Biochemist: The target is a bacterial cytidine deaminase: MSGTSTLSLPPDWERLVAASRNARSMAYAPYSNYAVGAAVLTDDGQIFSGCNVENASYGLTVCAERVAVCSAVAAGFQKFAAVCVSLTGMPVPCGSCRQFLNEFNPQMIVLLDDLDQPAENSPECVRLSDLLPRAFKLDSI

The starting binder is an antibody Fv, numbered sequentially along each chain: VH: QVQLVQSGAEVKKPGASVKVSCKAFGYTFTHFSIHWVRQAPGQGLEWVGWISTYSGRTNYAQKFQGRVTMTRDTSISTAYMELSRLRSDDTAVYYCARFGYSTFGFGIWGQGTMVTVSS VL: DIQMTQSPSSVSASVGDRVTIACRASESISDYLNWYQQRPGKAPQLLIYAADDLDSGVPSRFSGSGSGTDFTLTINSLQPEDFATYYCQQYRSEPLTFGGGTKLEIK

Backbone model:
Amino acid sequence: MSGTSTLSLPPDWERLVAASRNARSMAYAPYSNYAVGAAVLTDDGQIFSGCNVENASYGLTVCAERVAVCSAVAAGFQKFAAVCVSLTGMPVPCGSCRQFLNEFNPQMIVLLDDLDQPAENSPECVRLSDLLPRAFKLDSI
Amino acid sequence: QVQLVQSGAEVKKPGASVKVSCKAFGYTFTHFSIHWVRQAPGQGLEWVGWISTYSGRTNYAQKFQGRVTMTRDTSISTAYMELSRLRSDDTAVYYCARFGYSTFGFGIWGQGTMVTVSS
Amino acid sequence: DIQMTQSPSSVSASVGDRVTIACRASESISDYLNWYQQRPGKAPQLLIYAADDLDSGVPSRFSGSGSGTDFTLTINSLQPEDFATYYCQQYRSEPLTFGGGTKLEIK
């Protein structure tokens, strides 16, 4: 079943979720048809977004979370409190994206925005460190 | 610099209402929620609730449901807390505070507004 | 609601002393605990977040520890400006709740 420890924290994520969902609409995903949006929130309250950019050469595909973080770093921001990932299905970052995000803040809040749920529902909210074994068990839950 | 400035002290009779303001300076008001915390004389701190300055959504502690209303005016970067049907045990200093994303706590506080309820 | 119990309610100490303040949660809150300092007539100020992380600008003589239900604030080598009231606060779930406070007084 779920190995997720959902956090019951005071919400202030509305801007972040909106940015993540909007970014998803710009995804370049012709090979998988699987659009992903992401947005990262800095400690200062700034938001940077991204979407997945696929490539026919498998190793050149860039995930939405990386695009968002790279945009923030290029703008001079390196302290991240939260990231939102928006997609249909299981909105858990892949293992390489978890490692990428972990570089900046192991305690980062990850908002899992499952677009198969009603839009008014709040995304599931977990710590990045709590996602460690989930990549092997996502379908059972 | 980043600060929250509150309206002045109020003296009210039981049954009245009070509306306290909290004006934000030095940061983008809609980027951070505002929480309200009160402190009765000689007592500890009590959380009243929060307002999203972005959307205006609110959440109140159950004790205050039906008596508290939090609003904001983004054009003047100001949050408000109104407490109705005042009782003597509502006598307290009322603080506004800004939520901090990295701490999940309150790093920036207003100076407090004393509300005295007496007959 | 998660109840936070602080002990002692007051402490008398001298400049240079080491003081330890305890905070207990009525159920596990992991490390979702903050500590605040309140000087007389002033608003509270954040000292420690996530149980043991010092907020920016807080002197290293302050430290926090604990996880789950039992937490401690320690002040090493008290300074005159440290005489204040200290509050713990959980943020595991709403309503956010504070401990009853510990007043630290000069002996």
């Amino acid at each position: 079943m779920s190995g997720t420890s959902t956090l019951s924290l005071p919400p202030d994520w509305e801007r972040l979720v909106a940015a993540s969902r909007n970014a998803r609409s710009m995804a370049y995903a012709p090979y998988s048809n699987y659009a992903v949006g992401a947005a990262v929130l800095t400690d200062d309250g700034q938001i940077f977004s991204g979407c997945n950019v696929e490539n026919a050469s498998y190793g050149l595909t860039v995930c939405a979370e990386r695009v968002a973080v790279c945009s923030a770093v290029a703008a001079g921001f390196q302290k991240f409190a939260a990231v939102c990932v928006s997609l249909t299905g299981m909105p858990v970052p892949c293992g390489s994206c978890r490692q990428f995000l972990n570089e900046f803040n192991p305690q980062m809040i990850v908002l899992l925005d499952d677009l198969d749920q009603p839009a008014e529902n709040s995304p599931e909210c977990v710590r990045l460190s709590d996602l460690l074994p989930r990549a092997f068990k996502l379908d059972s839950i | 610099q980043v600060q929250l400035v509150q309206s002045g002290a109020e003296v009210k009779k039981p049954g009245a209402s009070v509306k306290v303001s909290c004006k934000a300076f030095g940061y983008t008001f809609t980027h951070f929620s505002i929480h309200w915390v009160r402190q009765a004389p000689g007592q500890g701190l009590e959380w009243v609730g929060w307002i999203s300055t972005y959307s205006g959504r609110t959440n109140y502690a159950q004790k205050f449901q039906g008596r508290v209303t939090m609003t904001r005016d983004t054009s003047i970067s100001t949050a408000y807390m109104e407490l109705s049907r005042l009782r003597s045990d509502d006598t307290a200093v009322y603080y506004c505070a800004r939520f901090g994303y990295s701490t999940f706590g309150f790093g920036i506080w207003g100076q407090g507004t004393m509300v005295t309820v007496s007959s | 609601d998660i109840q936070m119990t602080q002990s002692p309610s007051s402490v008398s100490a001298s400049v240079g002393d080491r003081v330890t303040i305890a905070c207990r949660a009525s159920e596990s809150i992991s490390d979702y605990l903050n500590w605040y300092q309140q000087r007389p007539g002033k608003a509270p100020q954040l000292l420690i977040y996530a149980a043991d992380d010092l907020d920016s600008g807080v002197p290293s003589r302050f430290s926090g520890s604990g996880s789950g239900t039992d937490f401690t604030l320690t002040i090493n080598s008290l300074q005159p400006e440290d005489f204040a009231t200290y509050y713990c606060q959980q943020y595991r779930s709403e309503p956010l709740t504070f401990g009853g406070g510990t007043k630290l007084e000069i002996k």

Where do they meet?

Structural biologist: Mostly at two target loops, around Pro10 and Asp44, and the helix bearing Glu14 and Arg15. All structures and binding outcomes here are computed predictions, not measurements.

Biochemist: What happens on mutating heavy tryptophan 50 to glycine?

Structural biologist: This CDR-H2 ring rests against target Pro11. The mutant shows a large predicted loss and cannot be placed reliably. Glycine probably leaves a hole where the ring supports the loop.

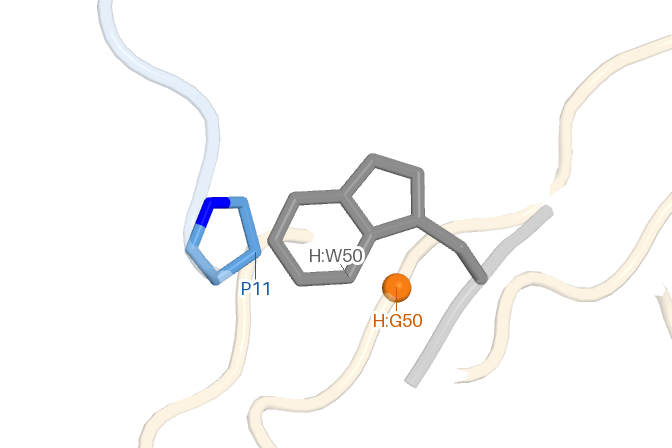
Heavy tryptophan 50 to glycine beside target Pro11, with the old side chain gray, the new residue orange and the target blue. Throughout, dashed lines are the polar contacts of just the one model drawn; the text follows the consensus of the predictions, so the two can differ.

Biochemist: And heavy tyrosine 101 to lysine, with light tyrosine 32 to arginine?

Structural biologist: Heavy Tyr101, in CDR-H3, hydrogen-bonds to target Asp12 and touches Trp13, Leu41 and Gly45. Light Tyr32, in CDR-L1, meets target Leu7 and hydrogen-bonds to Arg127. Predicted affinity falls sharply, leaving no dependable pose. Lost aromatic surface or repulsion from target Arg127 could be responsible.

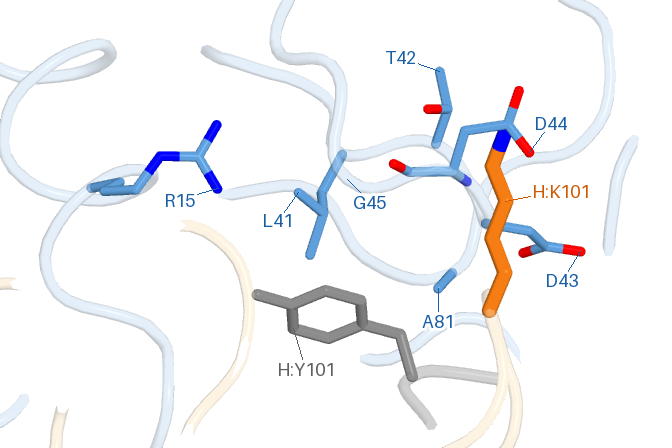
Heavy tyrosine 101 to lysine, overlaid on the earlier pose near target Leu41, Asp43 and Gly45.

Biochemist: What about heavy phenylalanine 32 to tyrosine, with light serine 93 to threonine?

Structural biologist: Heavy Phe32, in CDR-H1, lies against target Asp44, while light Ser93, in CDR-L3, grazes target Ser8. The pair underperforms badly in silico. No trustworthy pose emerges to explain why such conservative mutations cost so much.

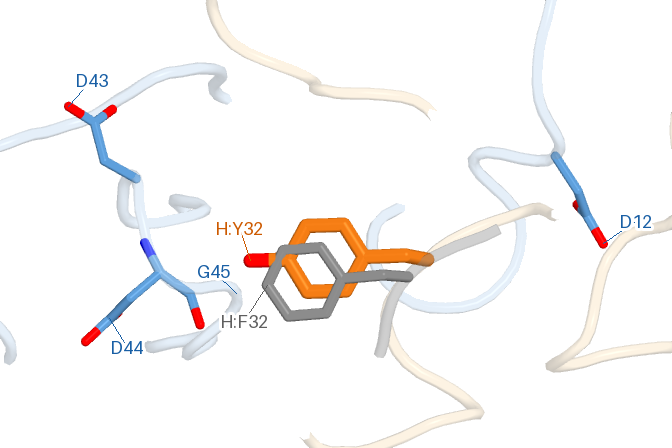
Heavy phenylalanine 32 to tyrosine near target Asp43, Asp44 and Gly45.

Biochemist: Light glutamate 94 to leucine?

Structural biologist: This CDR-L3 glutamate only brushes target Ser8 and Pro10. Predicted affinity rises, making this mutant the current lead. Leucine settles against target Pro10, whose nonpolar ring plausibly prefers hydrocarbon to a carboxylate. Meanwhile, heavy Trp50 shifts from target Pro11 to Asp12, heavy Phe99 gains target Pro11, and heavy Tyr101 trades target Trp13 for Asp43.

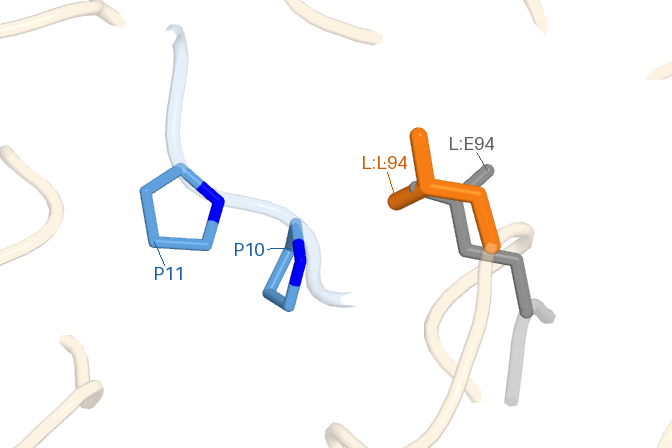
Light glutamate 94 to leucine beside target Pro10 and Pro11.

Biochemist: On that lead, what about heavy tyrosine 101 to valine, with heavy glycine 107 to aspartate?

Structural biologist: The tyrosine touches target Leu41, Asp43 and Gly45; the glycine, also in CDR-H3, has no lasting target contact. The result is a predicted loss. Valine keeps target Leu41 and Asp43 but misses Gly45, and the aspartate finds no steady partner. Shorter reach may matter, though either mutation could contribute.

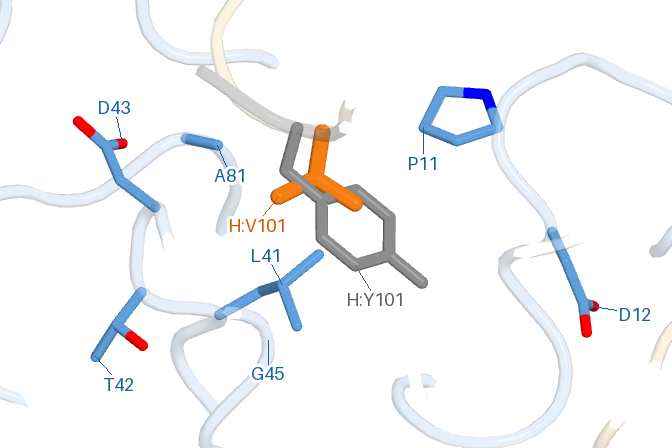
Heavy tyrosine 101 to valine near target Leu41, Asp43 and Gly45.

Biochemist: And heavy serine 33 to aspartate, again with heavy glycine 107 to aspartate?

Structural biologist: The serine, in CDR-H1, skims target Asp12, and the glycine has no steady contact. This pair is predicted to stabilize the complex, so both join light Leu94 in the current lead. Heavy Asp33 meets target Pro11 and hydrogen-bonds to the Asp12 backbone, while heavy Ser55 switches its hydrogen bond from target Glu14 to Asp12. Heavy Asp107 remains unengaged. The backbone bond may anchor the loop, but this mutant cannot apportion credit.

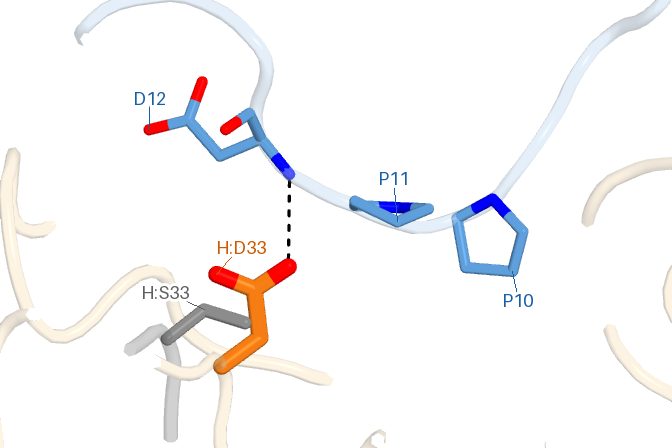
Heavy serine 33 to aspartate beside target Pro10, Pro11 and Asp12.

Biochemist: How does heavy tyrosine 101 to alanine fare?

Structural biologist: The ring now spans target Pro11, Leu41, Asp43, Gly45 and Ala81. Predicted affinity falls steeply, and the binder's placement becomes uncertain. A methyl group presumably cannot cover that patch.

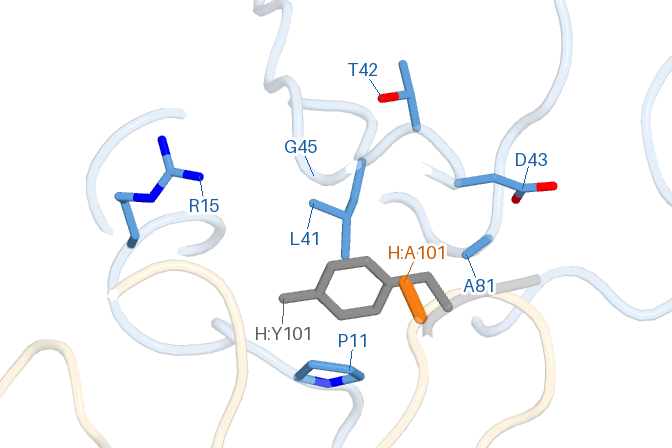
Heavy tyrosine 101 to alanine near target Pro11, Leu41, Asp43 and Ala81.

Biochemist: Heavy phenylalanine 99 to glutamate, with heavy tyrosine 101 to valine?

Structural biologist: The phenylalanine, in CDR-H3, covers target Pro10 and Pro11, beside the tyrosine's patch. The predicted loss is large, with no reliable pose. Putting charge against prolines while shrinking the neighboring side chain is probably costly.

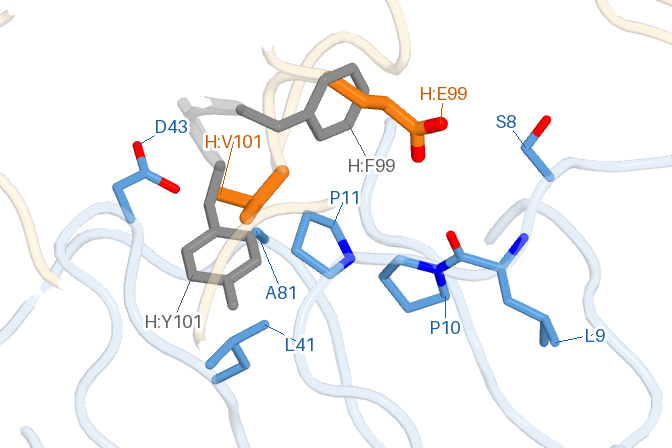
Heavy phenylalanine 99 to glutamate and heavy tyrosine 101 to valine near target Pro10, Pro11 and Leu41.

Biochemist: What about heavy aspartate 33 to asparagine?

Structural biologist: The aspartate holds target Pro11 and the Asp12 backbone. The mutant underperforms in silico. Asparagine only grazes the loop, and heavy Ser55 returns to target Glu14. A carboxylate seems to accept the backbone hydrogen bond better than an amide or the original hydroxyl.

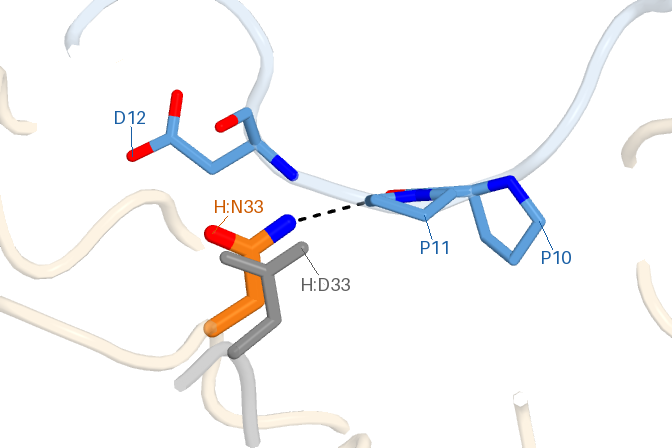
Heavy aspartate 33 to asparagine beside target Pro10, Pro11 and Asp12.

Biochemist: And heavy phenylalanine 99 to glycine?

Structural biologist: That removes the ring lying against target Pro10 and Pro11. It is predicted to destabilize the complex severely, and no convincing pose remains. Aromatic packing against proline likely matters here.

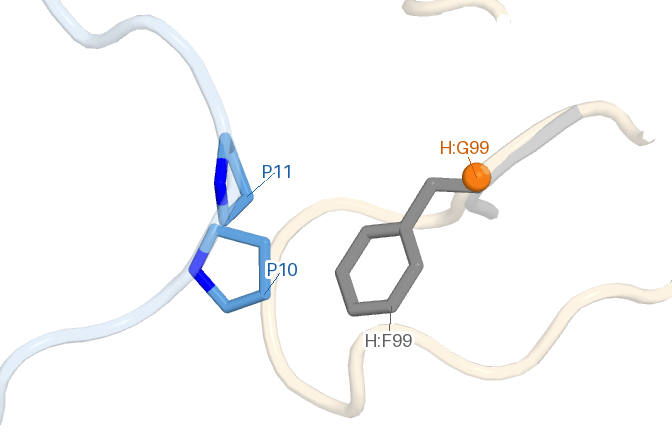
Heavy phenylalanine 99 to glycine, overlaid on the earlier pose beside target Pro10 and Pro11.

Biochemist: What does heavy tyrosine 101 to valine do alone?

Structural biologist: The tyrosine bridges target Pro11 and the patch around Leu41. Valine brings a large predicted loss. It retains target Leu41, Asp43 and Ala81 but not Pro11 or Gly45. Heavy Phe99 and light Leu94 both lose target Pro10, and heavy Asp33 sits near the like charge of target Asp12. The ring may therefore hold the wider interface in register.

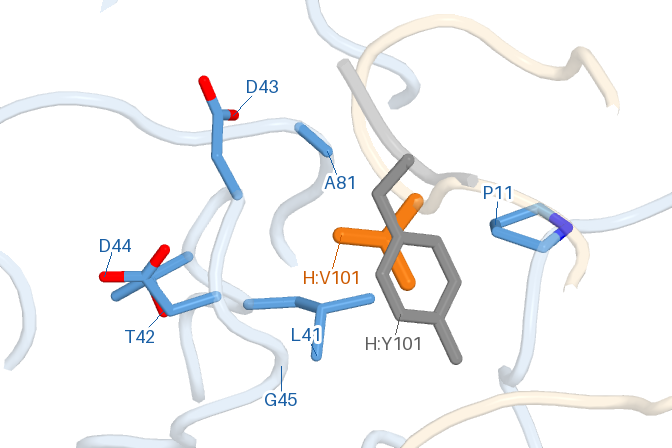
Heavy tyrosine 101 to valine near target Pro11, Leu41, Gly45 and Ala81.

Biochemist: Heavy arginine 57 to lysine, with heavy phenylalanine 104 to histidine?

Structural biologist: The arginine, in CDR-H2, forms salt bridges with target Asp12 and Glu14; the phenylalanine, in CDR-H3, contacts target Pro11 and Ile109. Predicted affinity is essentially unchanged, and the current lead stays. Lysine keeps only the Glu14 bridge, and histidine makes glancing contact. New packing of heavy His35 and Trp50 against target Pro10 may compensate.

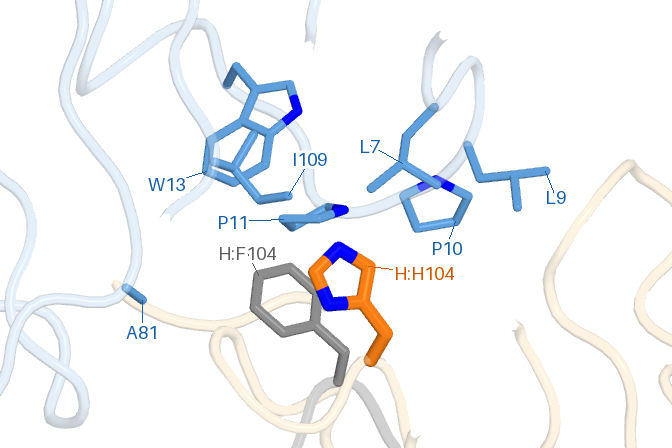
Heavy phenylalanine 104 to histidine near target Pro10, Pro11 and Ile109.

Biochemist: And heavy tyrosine 54 to tryptophan, with heavy serine 102 to tyrosine?

Structural biologist: Heavy Tyr54, in CDR-H2, leans on target Arg15, and heavy Ser102, in CDR-H3, on target Asp43. In silico, the mutant underperforms by a wide margin. Tryptophan keeps target Arg15 and the new tyrosine adds target Lys79, Phe80 and Ala81, but heavy Tyr101 loses target Asp43. Extra bulk at either position might disturb the fit.

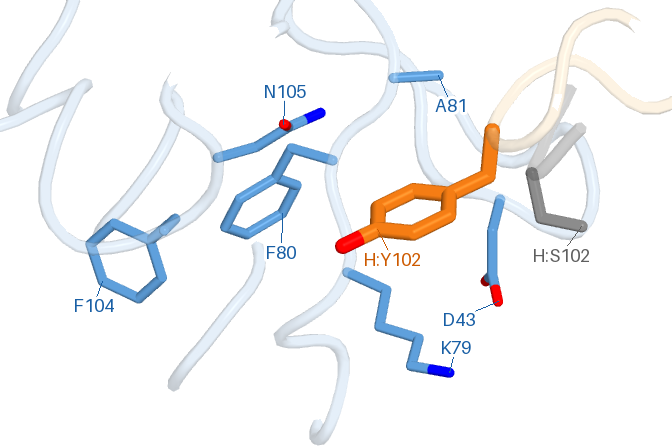
Heavy serine 102 to tyrosine near target Asp43, Lys79, Phe80 and Ala81.

Biochemist: What about heavy serine 102 to glycine?

Structural biologist: The serine touches target Asp43. Predicted affinity stays about level, so the mutation is not kept. Glycine scarcely reaches that residue, suggesting the serine's contact contributes little.

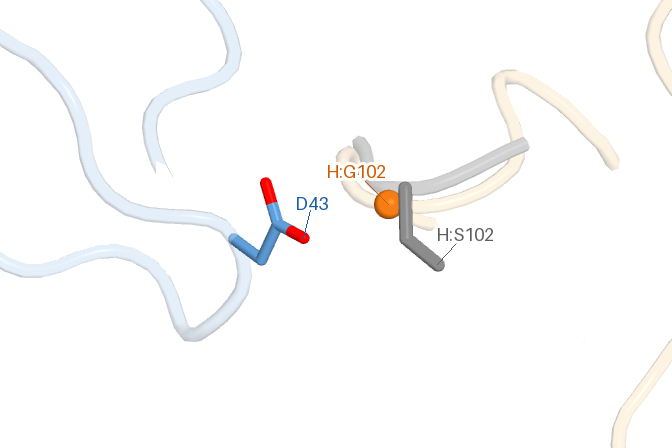
Heavy serine 102 to glycine beside target Asp43.

Biochemist: Which design is best overall?

Structural biologist: The one combining light glutamate 94 to leucine, heavy serine 33 to aspartate and heavy glycine 107 to aspartate. It shows a large predicted gain over the start, with moderate confidence in the modelled interface: VH: QVQLVQSGAEVKKPGASVKVSCKAFGYTFTHFDIHWVRQAPGQGLEWVGWISTYSGRTNYAQKFQGRVTMTRDTSISTAYMELSRLRSDDTAVYYCARFGYSTFGFDIWGQGTMVTVSS VL: DIQMTQSPSSVSASVGDRVTIACRASESISDYLNWYQQRPGKAPQLLIYAADDLDSGVPSRFSGSGSGTDFTLTINSLQPEDFATYYCQQYRSLPLTFGGGTKLEIK

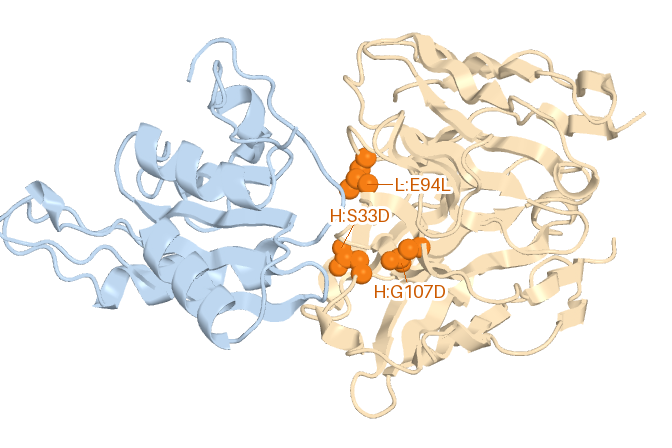
The final complex, with the target pale blue, the binder pale orange and the mutated side chains as orange spheres.

Biochemist: So what does this target want from a binder?

Structural biologist: The predictions favor nonpolar cover for target Pro10 and Pro11, from heavy Phe99 and light Leu94, and large aromatics at heavy positions 50 and 101. They prefer aspartate at heavy 33, facing the target Asp12 backbone; the contribution of heavy Asp107 remains unresolved. Heavy 102 tolerates glycine, and heavy 57 and 104 accept lysine and histidine together.

They argue against shrinking heavy Trp50, Phe99 or Tyr101. Less certainly, since these mutations come in pairs, they disfavor charge at heavy 99, heavy 101 or light 32, and added bulk at heavy 32, 54 and 102 or light 93.